User: The target is a DUF2200 domain-containing protein: MTKPKIYTMTFASVYPLYIQKAERKNRTQAEVDEIIYWLTGYDEKGLQQQLAQKVTMETFFEEAPNFNENAQLIKGVICGYRVEEIEDPLMQKIRYLDKLIDELAKGKAMEKILRT

The starting design is a 66-residue minibinder: SSAEDEAIVKFYLNLATAILERRRRRRAAGDDDDDDDELAGLGLSDDEIVDAIQDALMNYLYEVPQ

Predicted starting complex, target first:
């Protein structure tokens, strides 16, 4: 009863939100997928398997094959919260993705989104 | 519940599609002006409305259930 609502939602139900946000701003599903791959270590097959299996957001991030260490370079505000200040590790990972998709929607170049 | 939250997301996606389809039809009919899409200080373009609703939706989903 103490989990945020988003933890138990399926990734497949949230994924269209990311796609629509990007496409309204003339970015592409391929760019959204590249962000997911960079952040989580999934590849196309792994992402499609998790979507098809209707895994929860919690499971999606817990099973990420190689969560990117450079996520620590992601700074700034999303929906009123500073992502680098989030203490709960799962919430922080979800908010990292949300932040990166927001940057995509705001026109940021992929090379700058995918921190190195 | 998770099922209720997923239904809210589907409702949002349908609503956002309807709002943006209305804008597309207005522009196809020649009614749109670029200046009218961003009302200065008093209103929001259809894109800004959808942005605001999505932000509110995400904040709702990040809350812990009551």
């Amino acid at each position: 009863m103490t989990k945020p609502k988003i933890y138990t939602m399926t990734f497949a139900s949230v994924y269209p939100l990311y796609i629509q946000k990007a496409e309204r701003k003339n970015r592409t599903q391929a760019e959204v997928d590249e962000i997911i791959y960079w952040l989580t270590g999934y590849d196309e097959k792994g992402l499609q398997q998790q979507l098809a299996q209707k895994v929860t957001m919690e499971t999606f991030f817990e099973e990420a094959p190689n969560f990117n260490e450079n996520a620590q370079l992601i700074k700034g505000v999303i929906c009123g919260y500073r992502v680098e200040e989030i203490e709960d590790p799962l919430m922080q990972k979800i908010r990292y993705l949300d932040k990166l998709i927001d940057e995509l929607a705001k026109g940021k170049a992929m090379e700058k989104i995918l921190r190195t | 519940s998770s099922a209720e939250d997923e239904a809210i997301v589907k409702f949002y996606l349908n609503l956002a599609t309807a709002i943006l389809e209305r804008r597309r039809r207005r522009r196809a009919a020649g009614d749109d002006d670029d200046d009218d899409d961003e009302l200065a200080g008093l209103g929001l373009s259809d894109d800004e409305i959808v942005d605001a609703i999505q932000d509110a939706l995400m904040n709702y989903l990040y809350e812990v259930p009551q």

Where does it sit?

Advisor: Binder helices 1 and 3 lie against a mostly helical surface, covering the target's hydrophobic I6, M9 and L17. At one end, binder D51 pairs with target R24 and K25. At the other, binder Y62 reaches target M91 and D98, while the binder's tail follows target T2 to K5. All structures and outcomes here are computed predictions, untested by experiment.

User: What does D51→E do?

Advisor: Predicted affinity is essentially unchanged. The longer glutamate rests against target R24 but gives up aspartate's salt bridges to R24 and K25, suggesting that those pairings are dispensable. The starting design remains the running best.

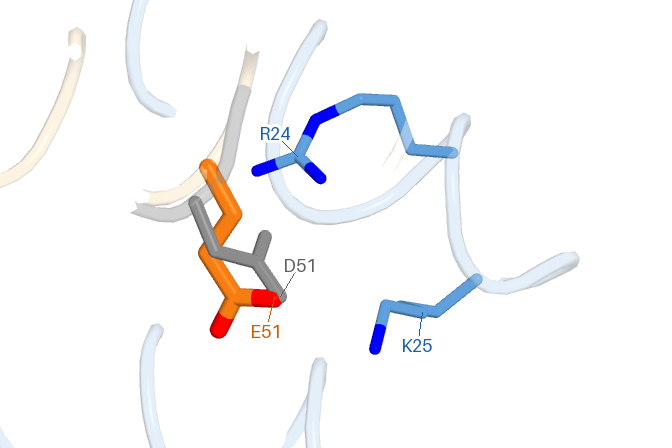
D51→E beside target R24 and K25, with the old side chain gray, the new one orange and target residues blue. Only one of the repeated predictions is pictured each time, with dashes for its possible hydrogen bonds; the text counts only contacts that most of the models share.

User: And A16→M?

Advisor: Predicted affinity increases, and this mutant becomes the running best. In helix 1, alanine hardly reaches target Q20, whereas methionine lies against it. The added packing apparently outweighs the loss of some other contacts, including hydrogen bonds from binder Q54.

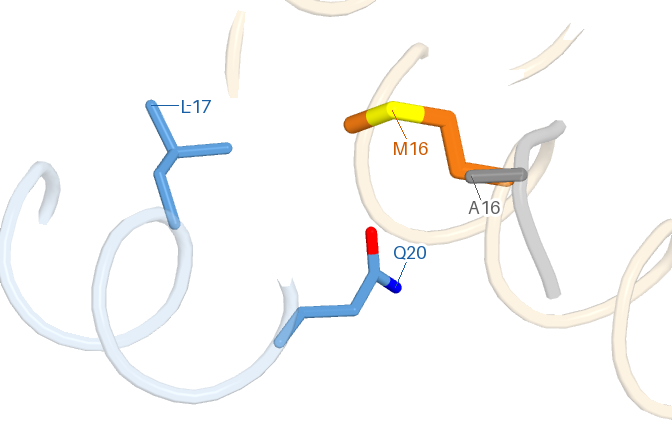
A16→M with target L17 and Q20.

User: What about V9→Y/L57→H/Y62→L?

Advisor: Predicted affinity decreases sharply. Tyrosine at binder position 9 loses valine's packing against target M9 and L17, while the more polar H57 still meets L17. Binder L62 keeps the old hydrophobic contacts but lacks a hydroxyl for target D98. Any of these changes could contribute.

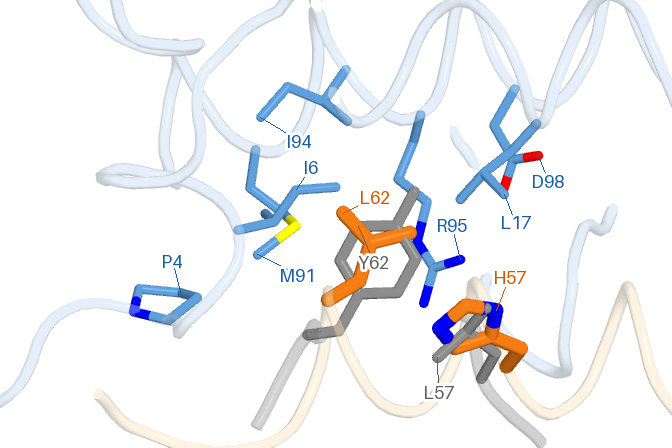
Y62→L and L57→H with target I6, L17, M91 and D98.

User: How does D5→L/E6→R/L57→S fare?

Advisor: It is predicted to be strongly deleterious, and the binder can no longer be placed reliably. Previously, binder D5 touched target K5, E6 hydrogen-bonded to target T10, and L57 covered target L17. Reversing a charge and shrinking a hydrophobic side chain are both plausible causes.

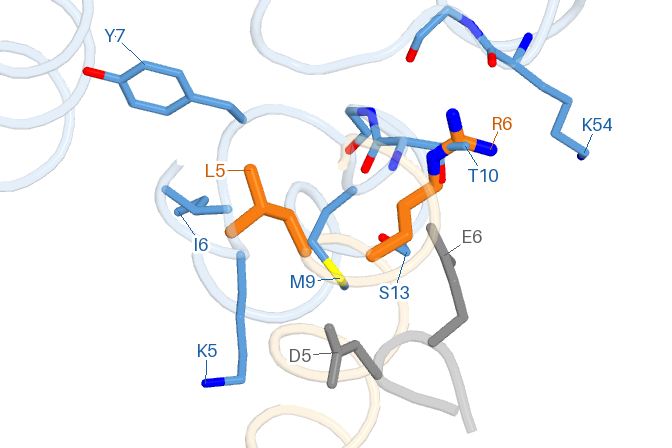
E6→R and D5→L, laid onto the earlier design's pose, near target K5, M9, T10 and S13.

User: What happens with L61→F?

Advisor: There is a large decrease in predicted affinity. This helix 3 position keeps its backbone hydrogen bonds to target K5 and I6 and its packing against I6 and M9. However, binder E63 loses its hydrogen bond and salt bridge to target K5, so the larger ring may crowd its surroundings.

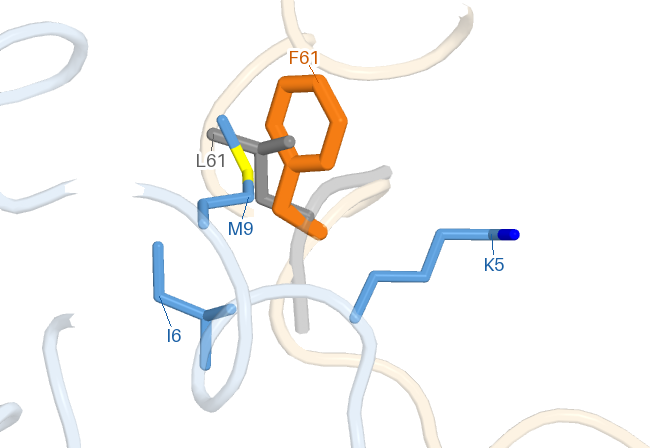
L61→F with target K5, I6 and M9.

User: And D5→V/Y62→D/E63→D?

Advisor: Predicted affinity falls steeply, leaving no dependable binding geometry. Binder D5 and E63 both contacted target K5, and Y62 lay against target I6, M91 and I94. A small charged aspartate probably suits that greasy patch poorly, though its effect is not isolated.

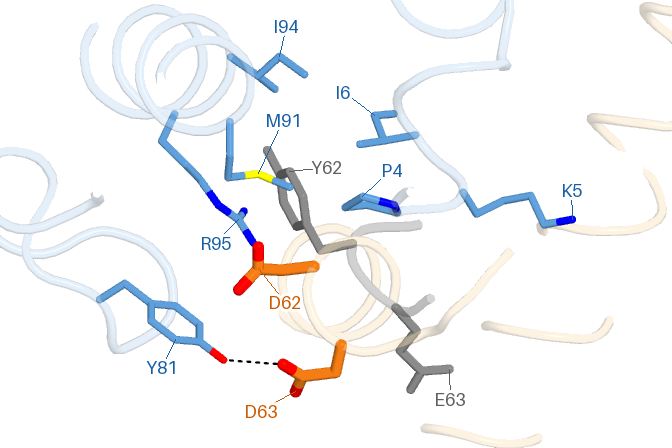
Y62→D and E63→D near target K5, I6, M91 and I94.

User: What about E6→K/M16→A/L61→I?

Advisor: This mutant is predicted to be highly deleterious, and its placement is uncertain. It replaces the acid that bonded to target T10, removes the methionine against target Q20, and puts a beta-branched residue where leucine met target I6 and M9. Their separate costs are unknown.

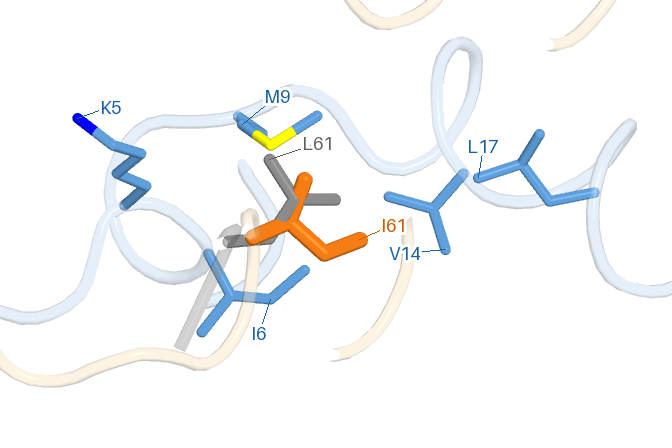
L61→I near target K5, I6 and M9.

User: How about L20→Q/Y60→W/E63→W?

Advisor: Predicted affinity decreases. Binder position 20 keeps contact with target R24 but loses target Q20, and binder W60 still meets target K5. In the tail, W63 only grazes target P4, giving up glutamate's backbone bond and salt bridge to K5. A loosened tail may be part of the cost.

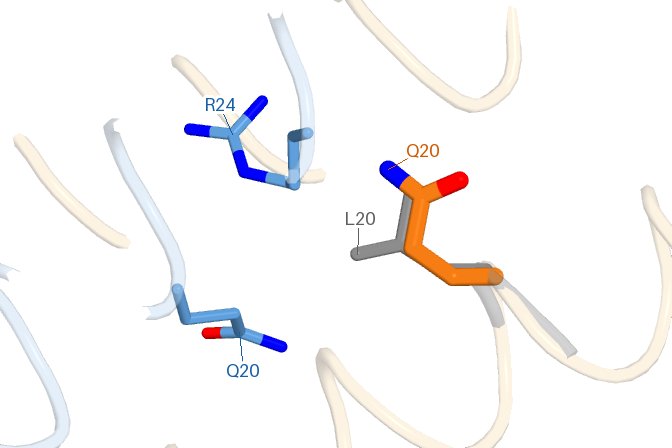
Binder L20→Q with target Q20 and R24.

User: And T17→S/L20→W/Y60→D?

Advisor: The combination is predicted to be deleterious. Binder S17 loses threonine's hydrogen bond to target Q20, and W20 makes no lasting contact where leucine met target Q20 and R24. Binder D60 gains a salt bridge to target K5, but E63 loses its own, so the lysine merely changes partners.

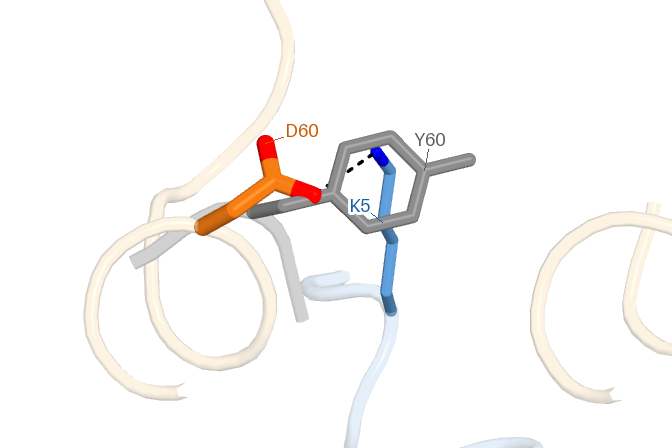
Y60→D beside target K5.

User: What does M58→F do?

Advisor: It is predicted to be beneficial, and joins A16→M in the running best. In helix 3, methionine only brushed the target, whereas phenylalanine nestles against target I6, V14, L17 and Y18. The broad, rigid ring seems to fill a hydrophobic hollow that was underused.

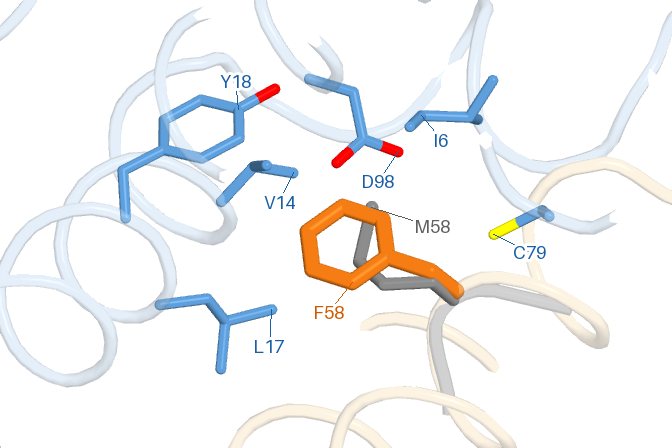
M58→F with target I6, V14, L17 and Y18.

User: What about L20→T/L57→I/Y60→N?

Advisor: Predicted affinity decreases greatly, and no reliable arrangement emerges. The old residues covered target Q20, R24, L17 and K5. Threonine and asparagine offer less packing surface, and beta-branched residues favor helices less than leucine does, so both contacts and folding might suffer.

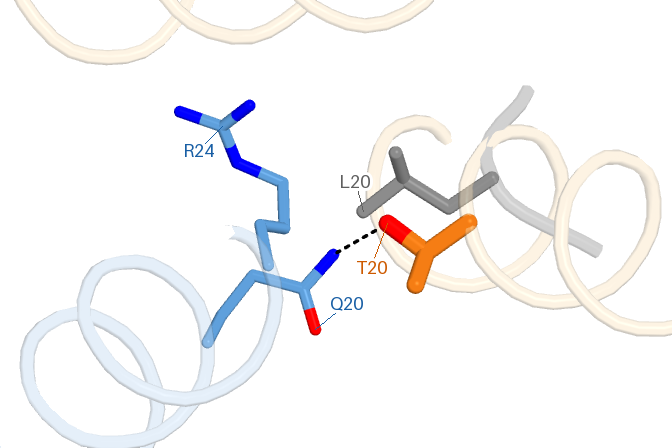
L20→T near target Q20 and R24.

User: And E6→D?

Advisor: This substitution is predicted to be strongly deleterious. In helix 1, aspartate keeps the hydrogen bond to target T10's backbone and bonds to target S13, but loses the bond to T10's side chain and the packing against target M9. Binder S2 also lets go of target T8. With charge unchanged, glutamate's extra reach appears to matter.

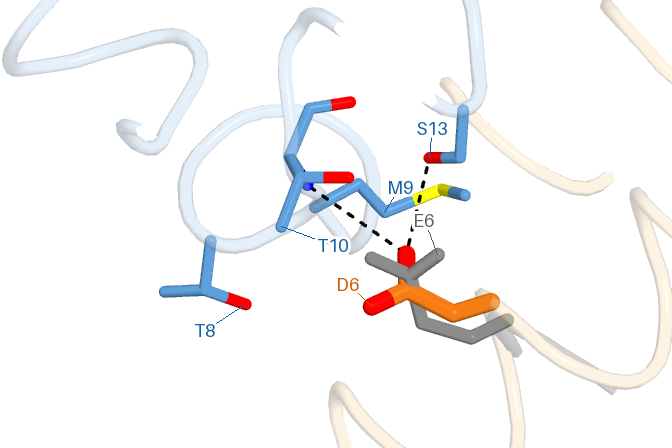
E6→D with target T8, M9, T10 and S13.

User: How does T17→N/D47→T/Q54→H fare?

Advisor: Predicted affinity increases, so all three enter the running best. Binder N17 preserves the hydrogen bond to target Q20. T47 rests against target K25, where aspartate had only skimmed target R24. H54 trades glutamine's hydrogen bonds for packing against target L17, while still touching K21. Better packing may explain the gain, but no single substitution can be credited.

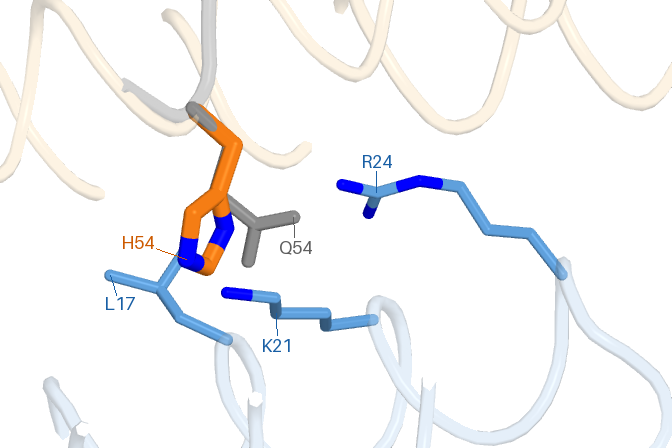
Q54→H with target L17, K21 and R24.

User: What happens with E63→Q?

Advisor: It is predicted to be neutral, and the running best keeps E63. Glutamine loses the salt bridge to target K5 but retains the backbone hydrogen bond, which suggests that the charge contributes little here.

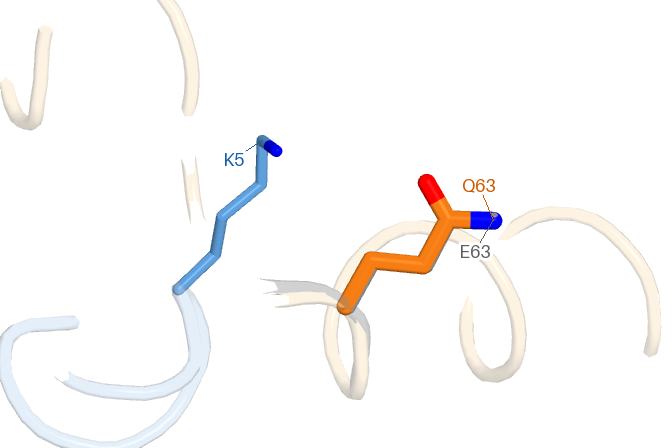
E63→Q beside target K5.

User: And V9→A/L61→F/E63→Q?

Advisor: Predicted affinity holds about level, so the running best stands. Binder A9 only brushes target M9 and L17, which valine covered, while F61 keeps leucine's contacts and Q63 keeps its backbone bond. Binder positions 9 and 61 both border target M9, so the smaller alanine may make room for a ring that was costly alone. The running best has also changed since then, which leaves this tentative.

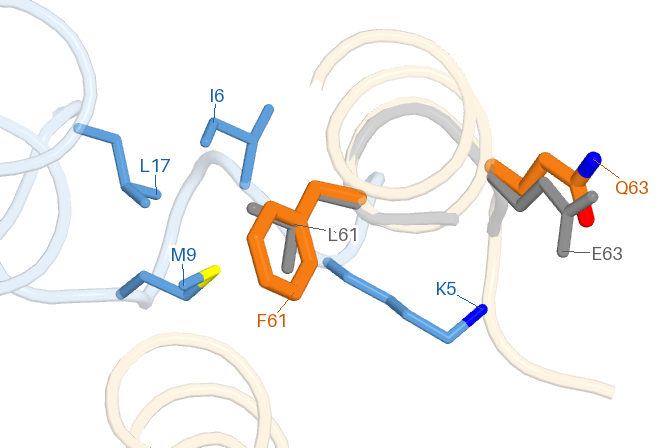
L61→F and E63→Q with target K5, I6, M9 and L17.

User: What about S2→A/K10→A/L61→F?

Advisor: Predicted affinity drops sharply. Binder A2 loses serine's hydrogen bond to target T8's backbone, while binder position 10 has no stable contact before or after. F61 now reaches target L17, but binder V9 loses target M9. That fits crowding between valine and the ring, although the alanines may also contribute.

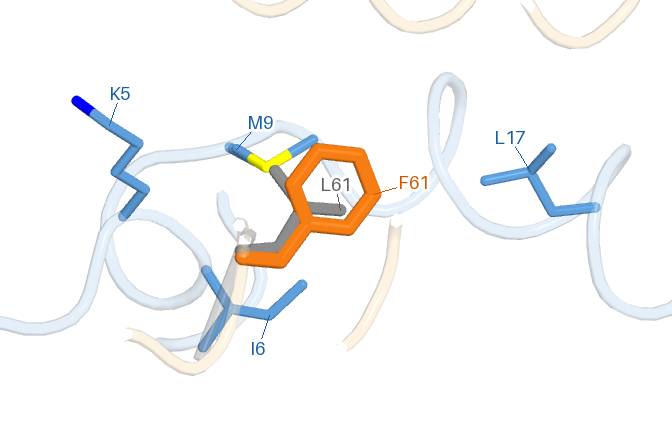
L61→F with target K5, I6, M9 and L17.

User: How about V50→A/L61→F/E63→Q?

Advisor: A large decrease in affinity is predicted. Binder A50 still touches target R24, and F61 and Q63 keep their backbone bonds, but binder E6 and V9 both lose target M9. The neutral triple mutant had its alanine at position 9 instead, which supports the idea of making room there, though shrinking V50 could carry its own cost.

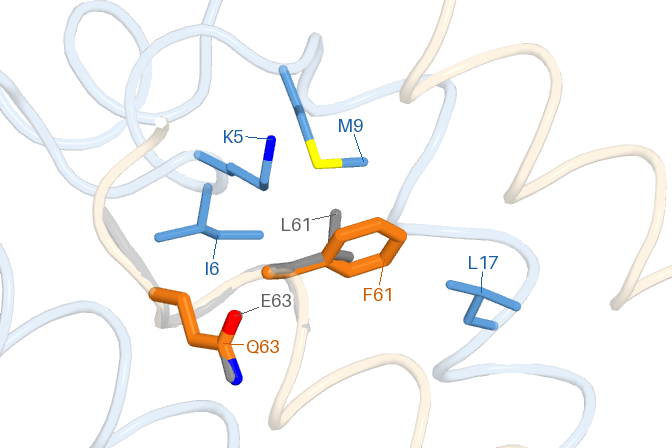
L61→F and E63→Q beside target K5, I6, M9 and L17.

User: What does L61→W do?

Advisor: It is predicted to be highly deleterious. Tryptophan keeps leucine's contacts and adds packing against target K5 and L17, yet binder S2 loses target T8, and binder E6 and V9 lose target M9. The bulky ring seems to gain its contacts at the expense of helix 1.

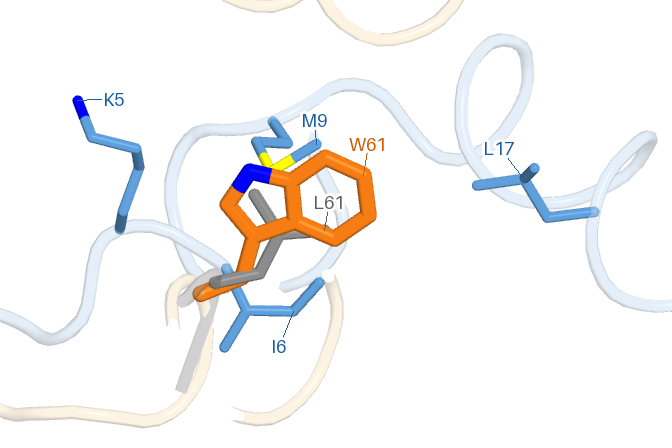
L61→W with target K5, I6, M9 and L17.

User: And L13→S/M16→Q/D51→L?

Advisor: Predicted affinity decreases steeply, with no trustworthy placement of the binder. Binder L13 covered target P16, L17 and Q20, M16 also met Q20, and D51 paired with target R24 and K25. Making the packing residues polar while removing an acid beside basic ones probably mismatches both areas.

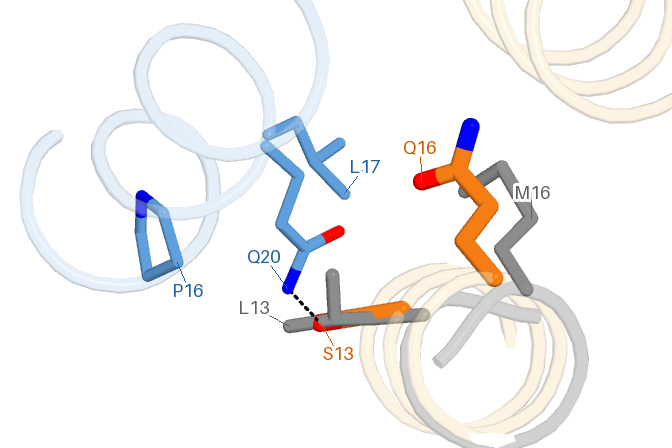
L13→S and M16→Q near target P16, L17 and Q20.

User: Which design comes out best overall?

Advisor: The one carrying A16→M/T17→N/D47→T/Q54→H/M58→F. Its predicted affinity is far higher than the starting design's, and its interface is modelled with confidence. Its sequence is: SSAEDEAIVKFYLNLMNAILERRRRRRAAGDDDDDDDELAGLGLSDTEIVDAIHDALFNYLYEVPQ

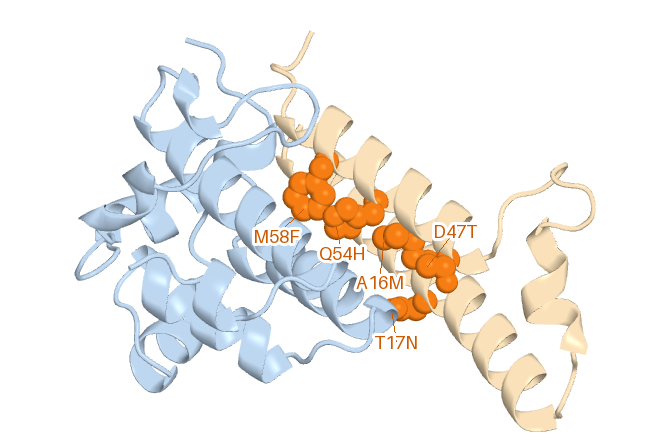
The final complex, with the target pale blue, the binder pale orange and side chains that differ from the start as orange spheres.

User: What does this target want from a binder?

Advisor: The predictions favor added hydrophobic packing where a side chain falls short of the target. The clearest cases are phenylalanine at binder position 58, against target I6, V14, L17 and Y18, and methionine at 16, against target Q20. Binder N17, T47 and H54 are favored as a group.

They also favor an exact fit around target M9: glutamate at binder position 6, long enough to bond with both the backbone and side chain of target T10, and leucine at 61 together with valine at 9. Binder L13, L20, L57 and Y62 look worth keeping for their packing, with Y62 also bonding to target D98, though that evidence comes only from combined substitutions. The salt bridges from binder positions 51 and 63 appear more negotiable.

The predictions disfavor shortening binder E6, placing a large aromatic residue at 61 while V9 remains, and combinations that swap the packing residues for small or polar ones.